Q: The target is a transcriptional repressor from Bacteroidales: MDEVEKILEEAGVKPTANRILLMREIIGAAHPFTLADMEQRLQPMDKSTIFRTLGTFLEHRLIHEVDTGGPAMLYCRCVCEQGHEHQHIHFTCTRCGQTFCIRNIDPSCLPRPDGFQVEQVNCVMKGLCPKCAGRG

The starting nanobody, numbered sequentially rather than by an antibody scheme, is: QVQLVESGGGLVRPGGSLRLSCAASGSIDDLYLTGWYRQAPGKQRELVARISYFGRIKYADSVKGRFTISRDNAKNAVYLQMNSLKPEDTAVYYCNARDMFDEDASYWGQGTQVTVSS

A model of the two together, with the target as the first chain:
Amino acid sequence: MDEVEKILEEAGVKPTANRILLMREIIGAAHPFTLADMEQRLQPMDKSTIFRTLGTFLEHRLIHEVDTGGPAMLYCRCVCEQGHEHQHIHFTCTRCGQTFCIRNIDPSCLPRPDGFQVEQVNCVMKGLCPKCAGRG
Amino acid sequence: QVQLVESGGGLVRPGGSLRLSCAASGSIDDLYLTGWYRQAPGKQRELVARISYFGRIKYADSVKGRFTISRDNAKNAVYLQMNSLKPEDTAVYYCNARDMFDEDASYWGQGTQVTVSS
Repeated sequence: MDEVEKILEEAGVKPTANRILLMREIIGAAHPFTLADMEQRLQPMDKSTIFRTLGTFLEHRLIHEVDTGGPAMLYCRCVCEQGHEHQHIHFTCTRCGQTFCIRNIDPSCLPRPDGFQVEQVNCVMKGLCPKCAGRG
Repeated sequence: QVQLVESGGGLVRPGGSLRLSCAASGSIDDLYLTGWYRQAPGKQRELVARISYFGRIKYADSVKGRFTISRDNAKNAVYLQMNSLKPEDTAVYYCNARDMFDEDASYWGQGTQVTVSS
């Protein structure tokens, strides 16, 4: 089974040719992308087909929208491991190496920190878990 | 071609509420970011709220918790419910929409005045 087909089927999305092609490009993308980015990568697939397919992936929580305030909407694949599709943050403890799911924070809903120029938002926090920070 | 017409502005006391409406003529299916901007005299136009075709919403920090944007695809309309209005909300409010197929193309309404004054 193609890994892309497995990803689609596990999300409840029938793996049609256009859906497979678009998901393959999304998996290969290193950064959030626009509709125009995918149109360029997927020629000759037309923009309205790509747009409808992005809509399907949004509905099934394979991707999410990122509104930076700019002229175009950005889209991003969830790169976080397990957990709710609405919570895309994992915490990795740098001392013990354990990974925790942070369920009450959605980084894609935060437009910008005040006074910071945000270059990237990742779904992983790193630091000391409560045990390693001496809470225990 | 899309034309946007705002309505619902007016004069209201501090703490009051207004509901702005933006009606779109033409096909709204080609528009993927719709919303509201405002401009007070002597200031730059600023985003108030916008909603994507797929439902992602962004608010300016100054209006979070007081304003609510919504979209009605059946009526080709976008709404801004403004509660707990303050004098600093006084501005001309503009409806804006961005074209799905031409990211540089946007459409603006003529604006509706909102005045919050005792």

A: All structures and outcomes here are computed predictions, with nothing measured in a lab.

Q: In the binder, Tyr32 rests on target Phe51, Leu33 grazes target Pro71 and Met73, and Arg56 lies against target Glu65. How do Tyr32→Pro, Leu33→Phe and Arg56→Pro together look for binding?

A: Poor; predicted binding deteriorates sharply, and no reliable pose emerges. Two prolines may distort CDR1 and CDR2, though no single substitution can be blamed.

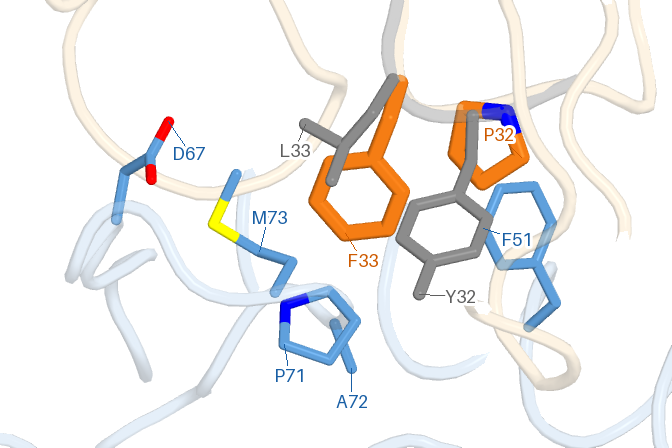
Tyr32→Pro and Leu33→Phe overlaid on the parent pose near target Phe51, Pro71 and Met73, with old side chains gray, new ones orange and target residues blue. The close-ups each come from a single predicted structure, whose polar contacts are dashed; only those that persist from model to model count as bonds in the text.

Q: Glu103 in CDR3 only brushes target Thr34, Ala36, Pro71 and Ala72. Would Glu103→Ser be a step backward?

A: Yes, modelled binding worsens greatly, and the binder's placement becomes uncertain. Such faint contacts don't explain so large a loss.

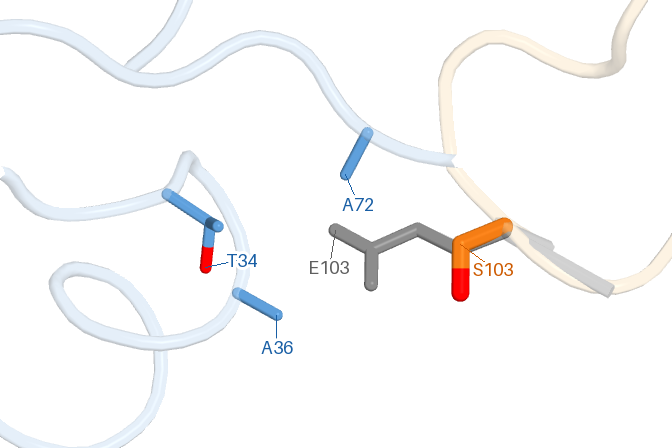
Glu103→Ser on the parent pose, near target Thr34, Ala36 and Ala72.

Q: In CDR2, Ser52 hydrogen-bonds to target Glu65, Arg56 leans on that glutamate, and Phe54 covers target Phe51, Gly55, Leu58 and Glu65. Do Ser52→Ala, Phe54→Leu and Arg56→Lys leave binding unchanged?

A: No, predicted binding falls steeply, with no dependable pose. Losing both a hydrogen-bonding hydroxyl and an aromatic ring may undermine the fit around Glu65.

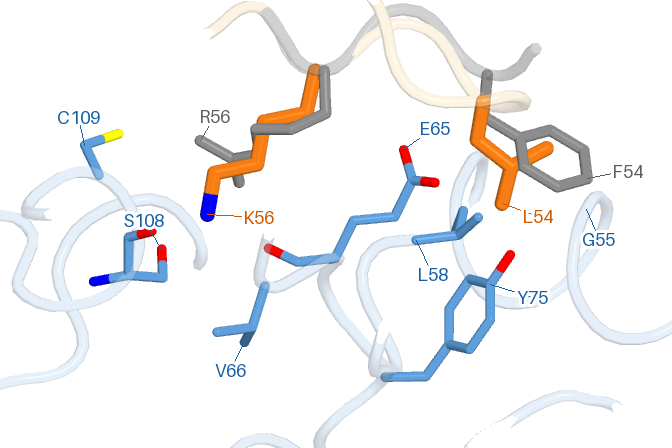
Phe54→Leu and Arg56→Lys on the parent pose, near target Leu58 and Glu65.

Q: Binder Arg50 forms a salt bridge with target Asp67, touches Gly69 and hydrogen-bonds to the Gly70 backbone. Binder Tyr53 meets target Phe51, while Leu33 skims target Pro71 and Met73. Could Leu33→Ser, Arg50→His and Tyr53→His boost affinity?

A: No, they are expected to reduce it severely, and no convincing complex forms. Among other possible causes, histidine is probably too short and too weakly charged to replace Arg50.

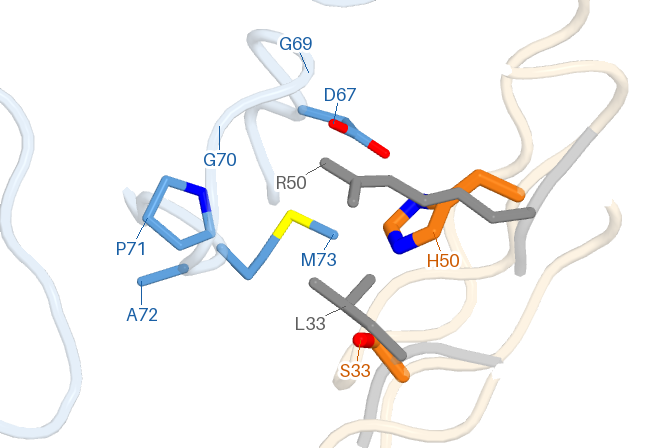
Arg50→His and Leu33→Ser on the parent pose, near target Asp67, Gly70 and Met73.

Q: Binder Phe54 sits against target Phe51, Gly55, Leu58 and Glu65. Does Phe54→Met favour or disfavour binding?

A: It strongly disfavours binding in the prediction, leaving the pose unresolved. Target Gly55 has no side chain, so the helix there may suit a flat ring better than a flexible chain.

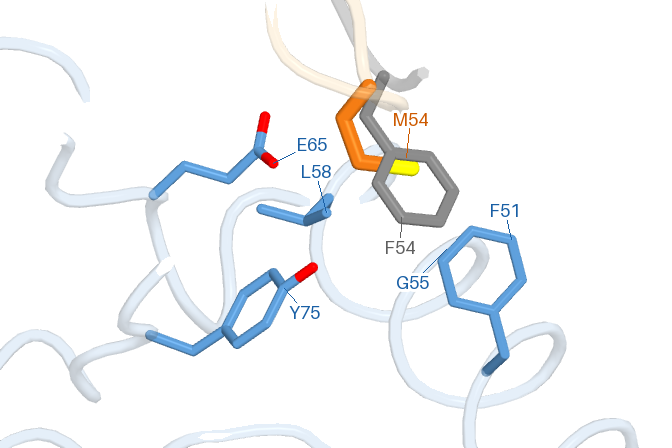
Phe54→Met on the parent pose, near target Phe51, Gly55 and Leu58.

Q: Does Phe54→Trp, at that same patch, impair binding?

A: Yes, computed binding is badly impaired, with no trustworthy pose. Being aromatic is apparently not enough, and tryptophan may be too bulky.

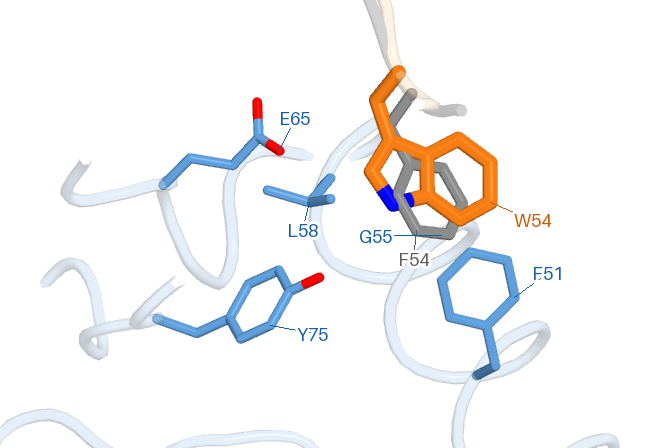
Phe54→Trp beside target Phe51, Gly55, Leu58 and Glu65.

Q: Binder Tyr32 and Tyr53 both touch target Phe51, and Arg50 holds the target's Asp67 loop. How do Tyr32→Asn, Arg50→Lys and Tyr53→Leu look?

A: Poor; predicted binding is far weaker and the placement unclear. Lysine keeps the charge but may not bridge Asp67 and the loop backbone as arginine does. Two rings also disappear, so the cause is uncertain.

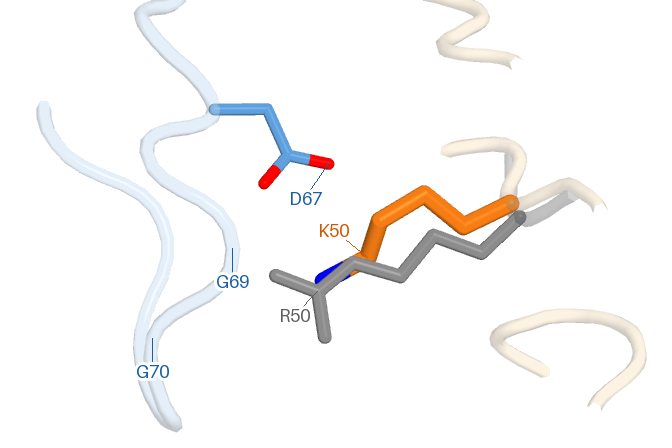
Arg50→Lys on the parent pose, near target Asp67, Gly69 and Gly70.

Q: Binder Lys58 lies against target Asp67 and Gly69, Tyr32 meets target Phe51, and Glu103 lightly touches target Pro71 and Ala72, among others. Would Tyr32→Gly, Lys58→Arg and Glu103→Ser be a step backward?

A: No, a predicted step forward, and this variant becomes the parent sequence. Arg58 forms a salt bridge with target Asp67, Ser103 settles against Pro71 and Ala72, and Gly32 makes no steady contact. Binder Phe54 gains target Tyr75, while binder Phe101 gains target Leu35 and Glu39 but loses its backbone hydrogen bond to Lys47. The salt bridge plausibly helps, though no variant isolates it. Glu103→Ser alone was very unfavourable, so its effect seems to depend on its partners.

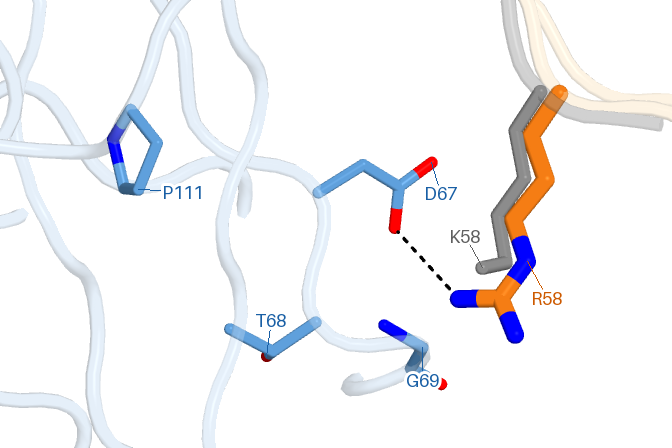
Lys58→Arg beside target Asp67, Thr68 and Gly69.

Q: In this parent, Tyr53 touches target Phe51, Phe54 spans the target patch from Phe51 to Tyr75, and Arg56 meets target Glu65 and Met73. Do Tyr53→Phe, Phe54→Leu and Arg56→Lys leave binding unchanged?

A: No, modelled binding drops a long way, without a settled pose. Losing the Phe54 ring is a reasonable suspect, given the single substitutions there.

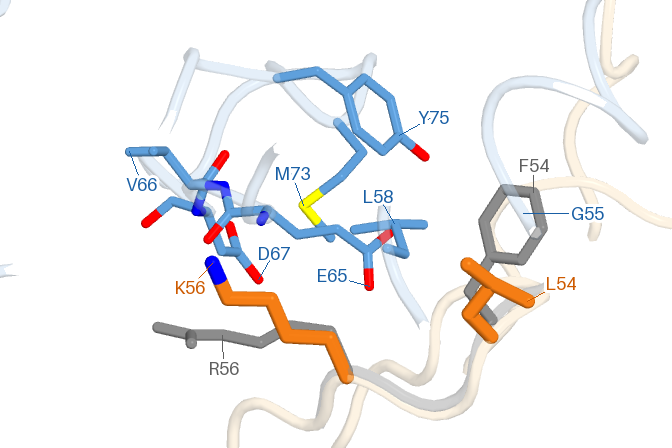
Phe54→Leu and Arg56→Lys on the parent pose, near target Leu58, Glu65 and Met73.

Q: Could Tyr53→Leu alone, changing a contact with target Phe51, boost affinity?

A: No, predicted affinity is much reduced, and the docking is unreliable. Leucine is hydrophobic too, which suggests that Phe51 prefers a broad aromatic partner here.

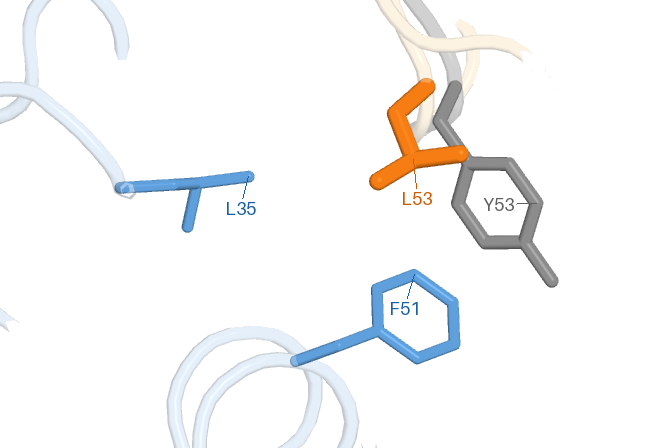
Tyr53→Leu beside target Leu35 and Phe51.

Q: Binder Arg50 engages target Asp67, Gly69 and Gly70. Does Arg50→Thr favour or disfavour binding?

A: It heavily disfavours computed binding, and no clear pose remains. Short, neutral threonine cannot make the salt bridge, and binder Arg58 apparently cannot compensate.

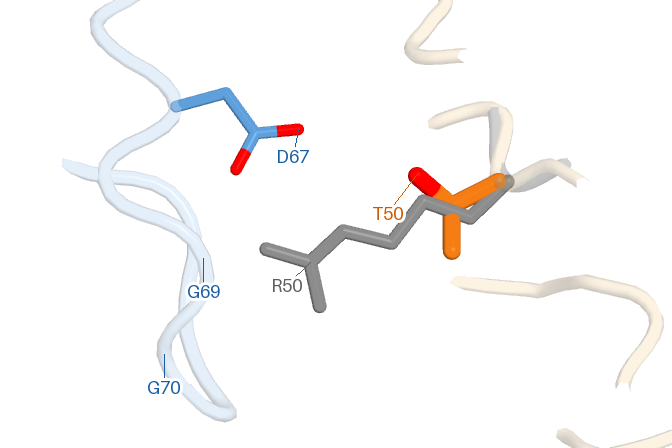
Arg50→Thr on the parent pose, near target Asp67, Gly69 and Gly70.

Q: Binder Ser52 hydrogen-bonds to target Glu65. Does Ser52→Thr impair binding?

A: Yes, severely in the model, which cannot place the binder reliably. The hydroxyl is retained, so the extra methyl may crowd the site or turn that hydroxyl away.

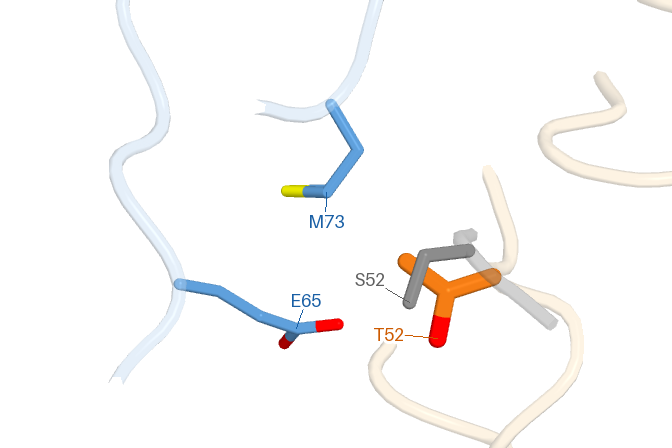
Ser52→Thr beside target Glu65 and Met73.

Q: Asp30 in CDR1 has no consistent contact with the target. How does Asp30→Pro look?

A: Promising: predicted binding improves, and the substitution joins the parent sequence. Pro30 rests against target Phe51. A nonpolar ring probably suits that aromatic surface better than a carboxylate, and proline may also steady the loop.

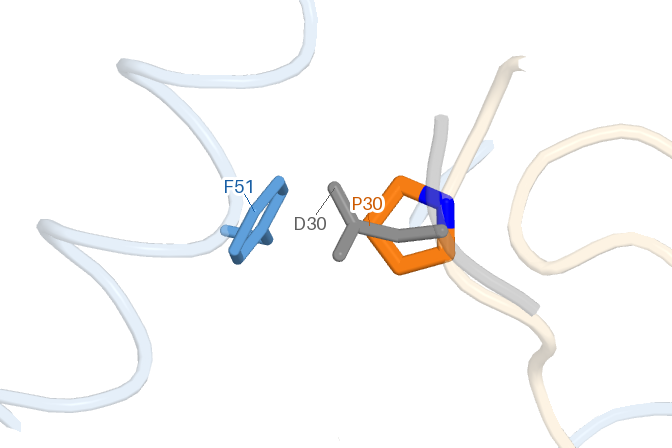
Asp30→Pro beside target Phe51.

Q: Binder Leu33 now presses against target Ala72 and Met73. Would Leu33→Thr be a step backward?

A: Yes, expected binding worsens greatly, and the pose is in doubt. Smaller, more polar threonine likely covers those nonpolar side chains poorly.

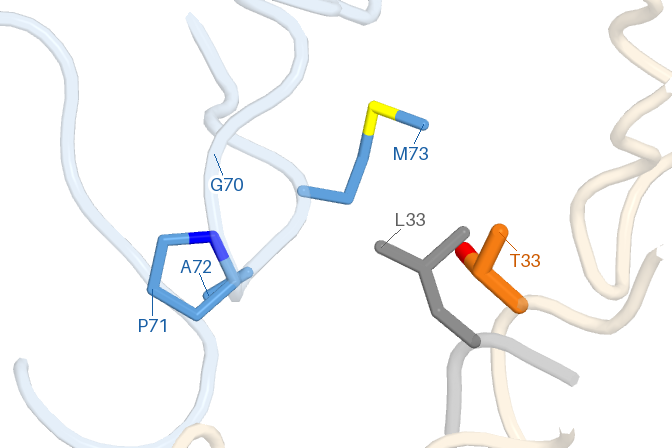
Leu33→Thr beside target Pro71, Ala72 and Met73.

Q: Alongside that Leu33 contact, binder Arg56 touches target Glu65 and Met73 and hydrogen-bonds to the Glu65 backbone, while binder Met100 meets target Leu35 and Phe51. Do Leu33→Ile, Arg56→Leu and Met100→Val leave binding unchanged?

A: No, predicted binding goes up, and all three are carried forward. Ile33 keeps target Ala72 and Met73, and Val100 keeps only Phe51. Leu56 gives up the hydrogen bond but lies across target Glu65, Val66, Asp67 and Met73. Elsewhere, binder Ser52 gains target Met73, Phe54 loses target Tyr75, and Phe101 trades target Glu39 and Ile50 for Ser48. Broader nonpolar packing at position 56 could explain the gain, but the credit belongs to the set.

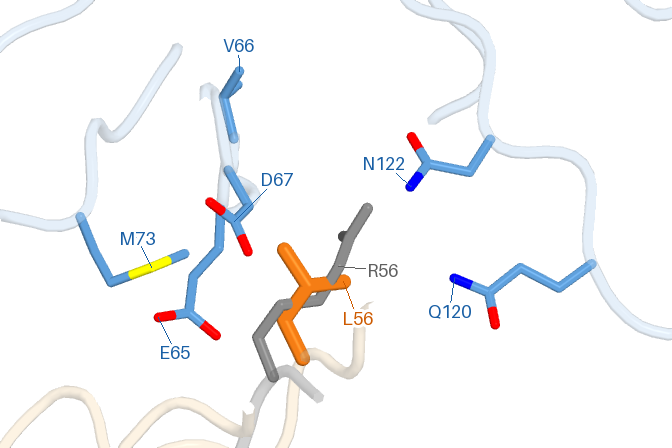
Arg56→Leu beside target Glu65, Val66, Asp67 and Met73.

Q: Leu56 covers that stretch, Arg50 pairs with target Asp67 and bonds to the Gly69 and Gly70 backbone, and Ser103 meets target Pro71 and Ala72. Could Arg50→Ile, Leu56→Ile and Ser103→Asp boost affinity?

A: No, modelled affinity falls sharply, with no credible pose. Removing Arg50 may be enough, as with threonine, although the other substitutions could contribute.

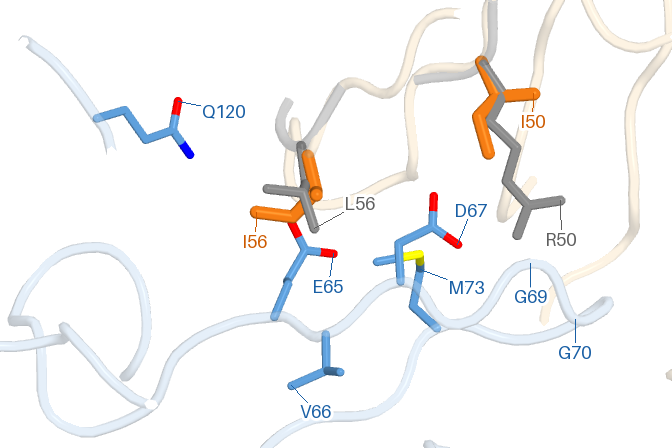
Leu56→Ile and Arg50→Ile on the parent pose, near target Glu65, Asp67 and Gly70.

Q: Binder Ile33 and Ser52 both touch target Met73, Ser52 bonds to target Glu65, and Phe54 covers the target's Gly55 patch. Do Ile33→Val, Ser52→Arg and Phe54→Leu favour or disfavour binding?

A: They strongly disfavour predicted binding, leaving the placement uncertain. Arginine probably cannot fit where even threonine is poorly tolerated, and the other two substitutions shrink nonpolar side chains.

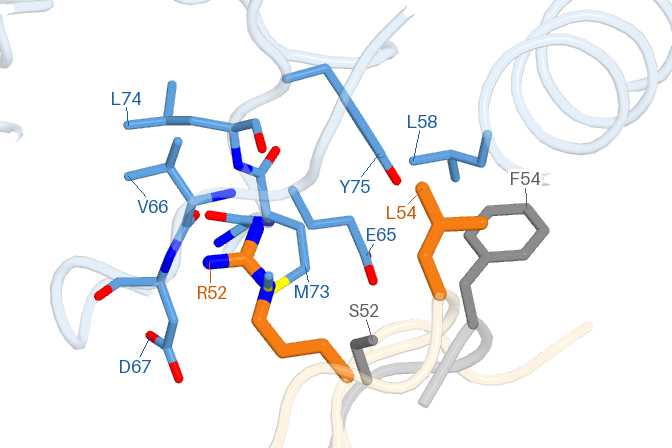
Phe54→Leu and Ser52→Arg on the parent pose, near target Leu58, Glu65 and Met73.

Q: Binder Tyr53 meets target Phe51, and Arg58 pairs with target Asp67. Binder Phe101 touches target Leu35, Lys47, Ser48 and Phe51, with its backbone bond to Lys47 restored. Do Tyr53→Leu, Arg58→Glu and Phe101→Leu impair binding?

A: Yes, computed binding suffers greatly, and no firm pose emerges. Tyr53→Leu was already damaging alone, and Glu58 would likely repel Asp67, so the cost of Phe101→Leu is unknown.

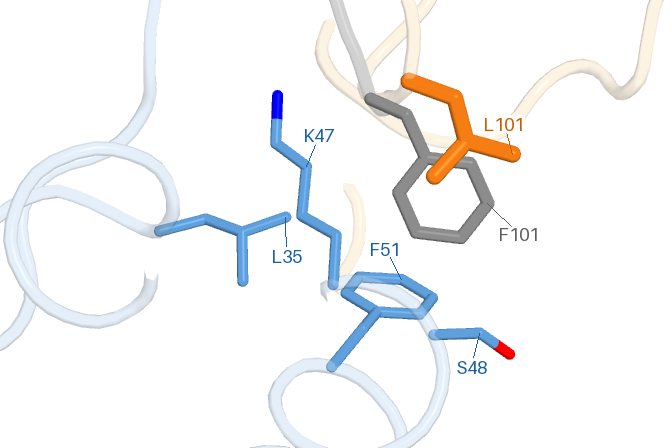
Phe101→Leu on the parent pose, near target Leu35, Lys47, Ser48 and Phe51.

Q: Which design comes out best overall?

A: The one carrying Asp30→Pro, Tyr32→Gly, Leu33→Ile, Arg56→Leu, Lys58→Arg, Met100→Val and Glu103→Ser. It is predicted to bind far better than the starting nanobody, with a confidently modelled interface: QVQLVESGGGLVRPGGSLRLSCAASGSIDPLGITGWYRQAPGKQRELVARISYFGLIRYADSVKGRFTISRDNAKNAVYLQMNSLKPEDTAVYYCNARDVFDSDASYWGQGTQVTVSS

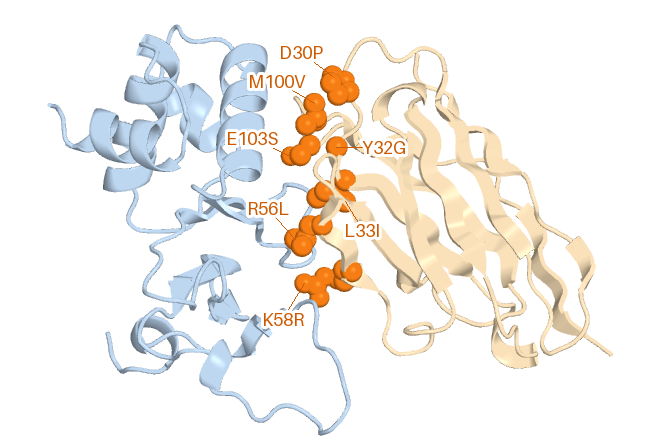
The whole final complex, with the target pale blue, the binder pale orange and side chains that differ from the start as orange spheres.

Q: What does this target want from a binder?

A: At the target's Asp67 loop, the predictions favour positive charge: binder Arg50 supplies a salt bridge and backbone hydrogen bonds, and Arg58 adds a second salt bridge. Around target Phe51, they favour the binder's aromatic Tyr53 and Phe54, accompanied by Val100 and Phe101. Binder Pro30 helps too, although its Phe51 contact is not evident in the final model.

Around target Glu65 and the Pro71 to Met73 loop, they favour a small hydrogen-bonding serine at binder position 52 and nonpolar side chains at 33 and 56, with binder Arg98 and Ser103 resting on Pro71. The choices at 32, 56, 58, 100 and 103 are supported only in combination.

They argue against shortening Arg50, enlarging Ser52, making position 33 polar, removing the Tyr53 ring or replacing Phe54, even with another hydrophobic residue. An acidic side chain facing target Asp67 is probably best avoided as well.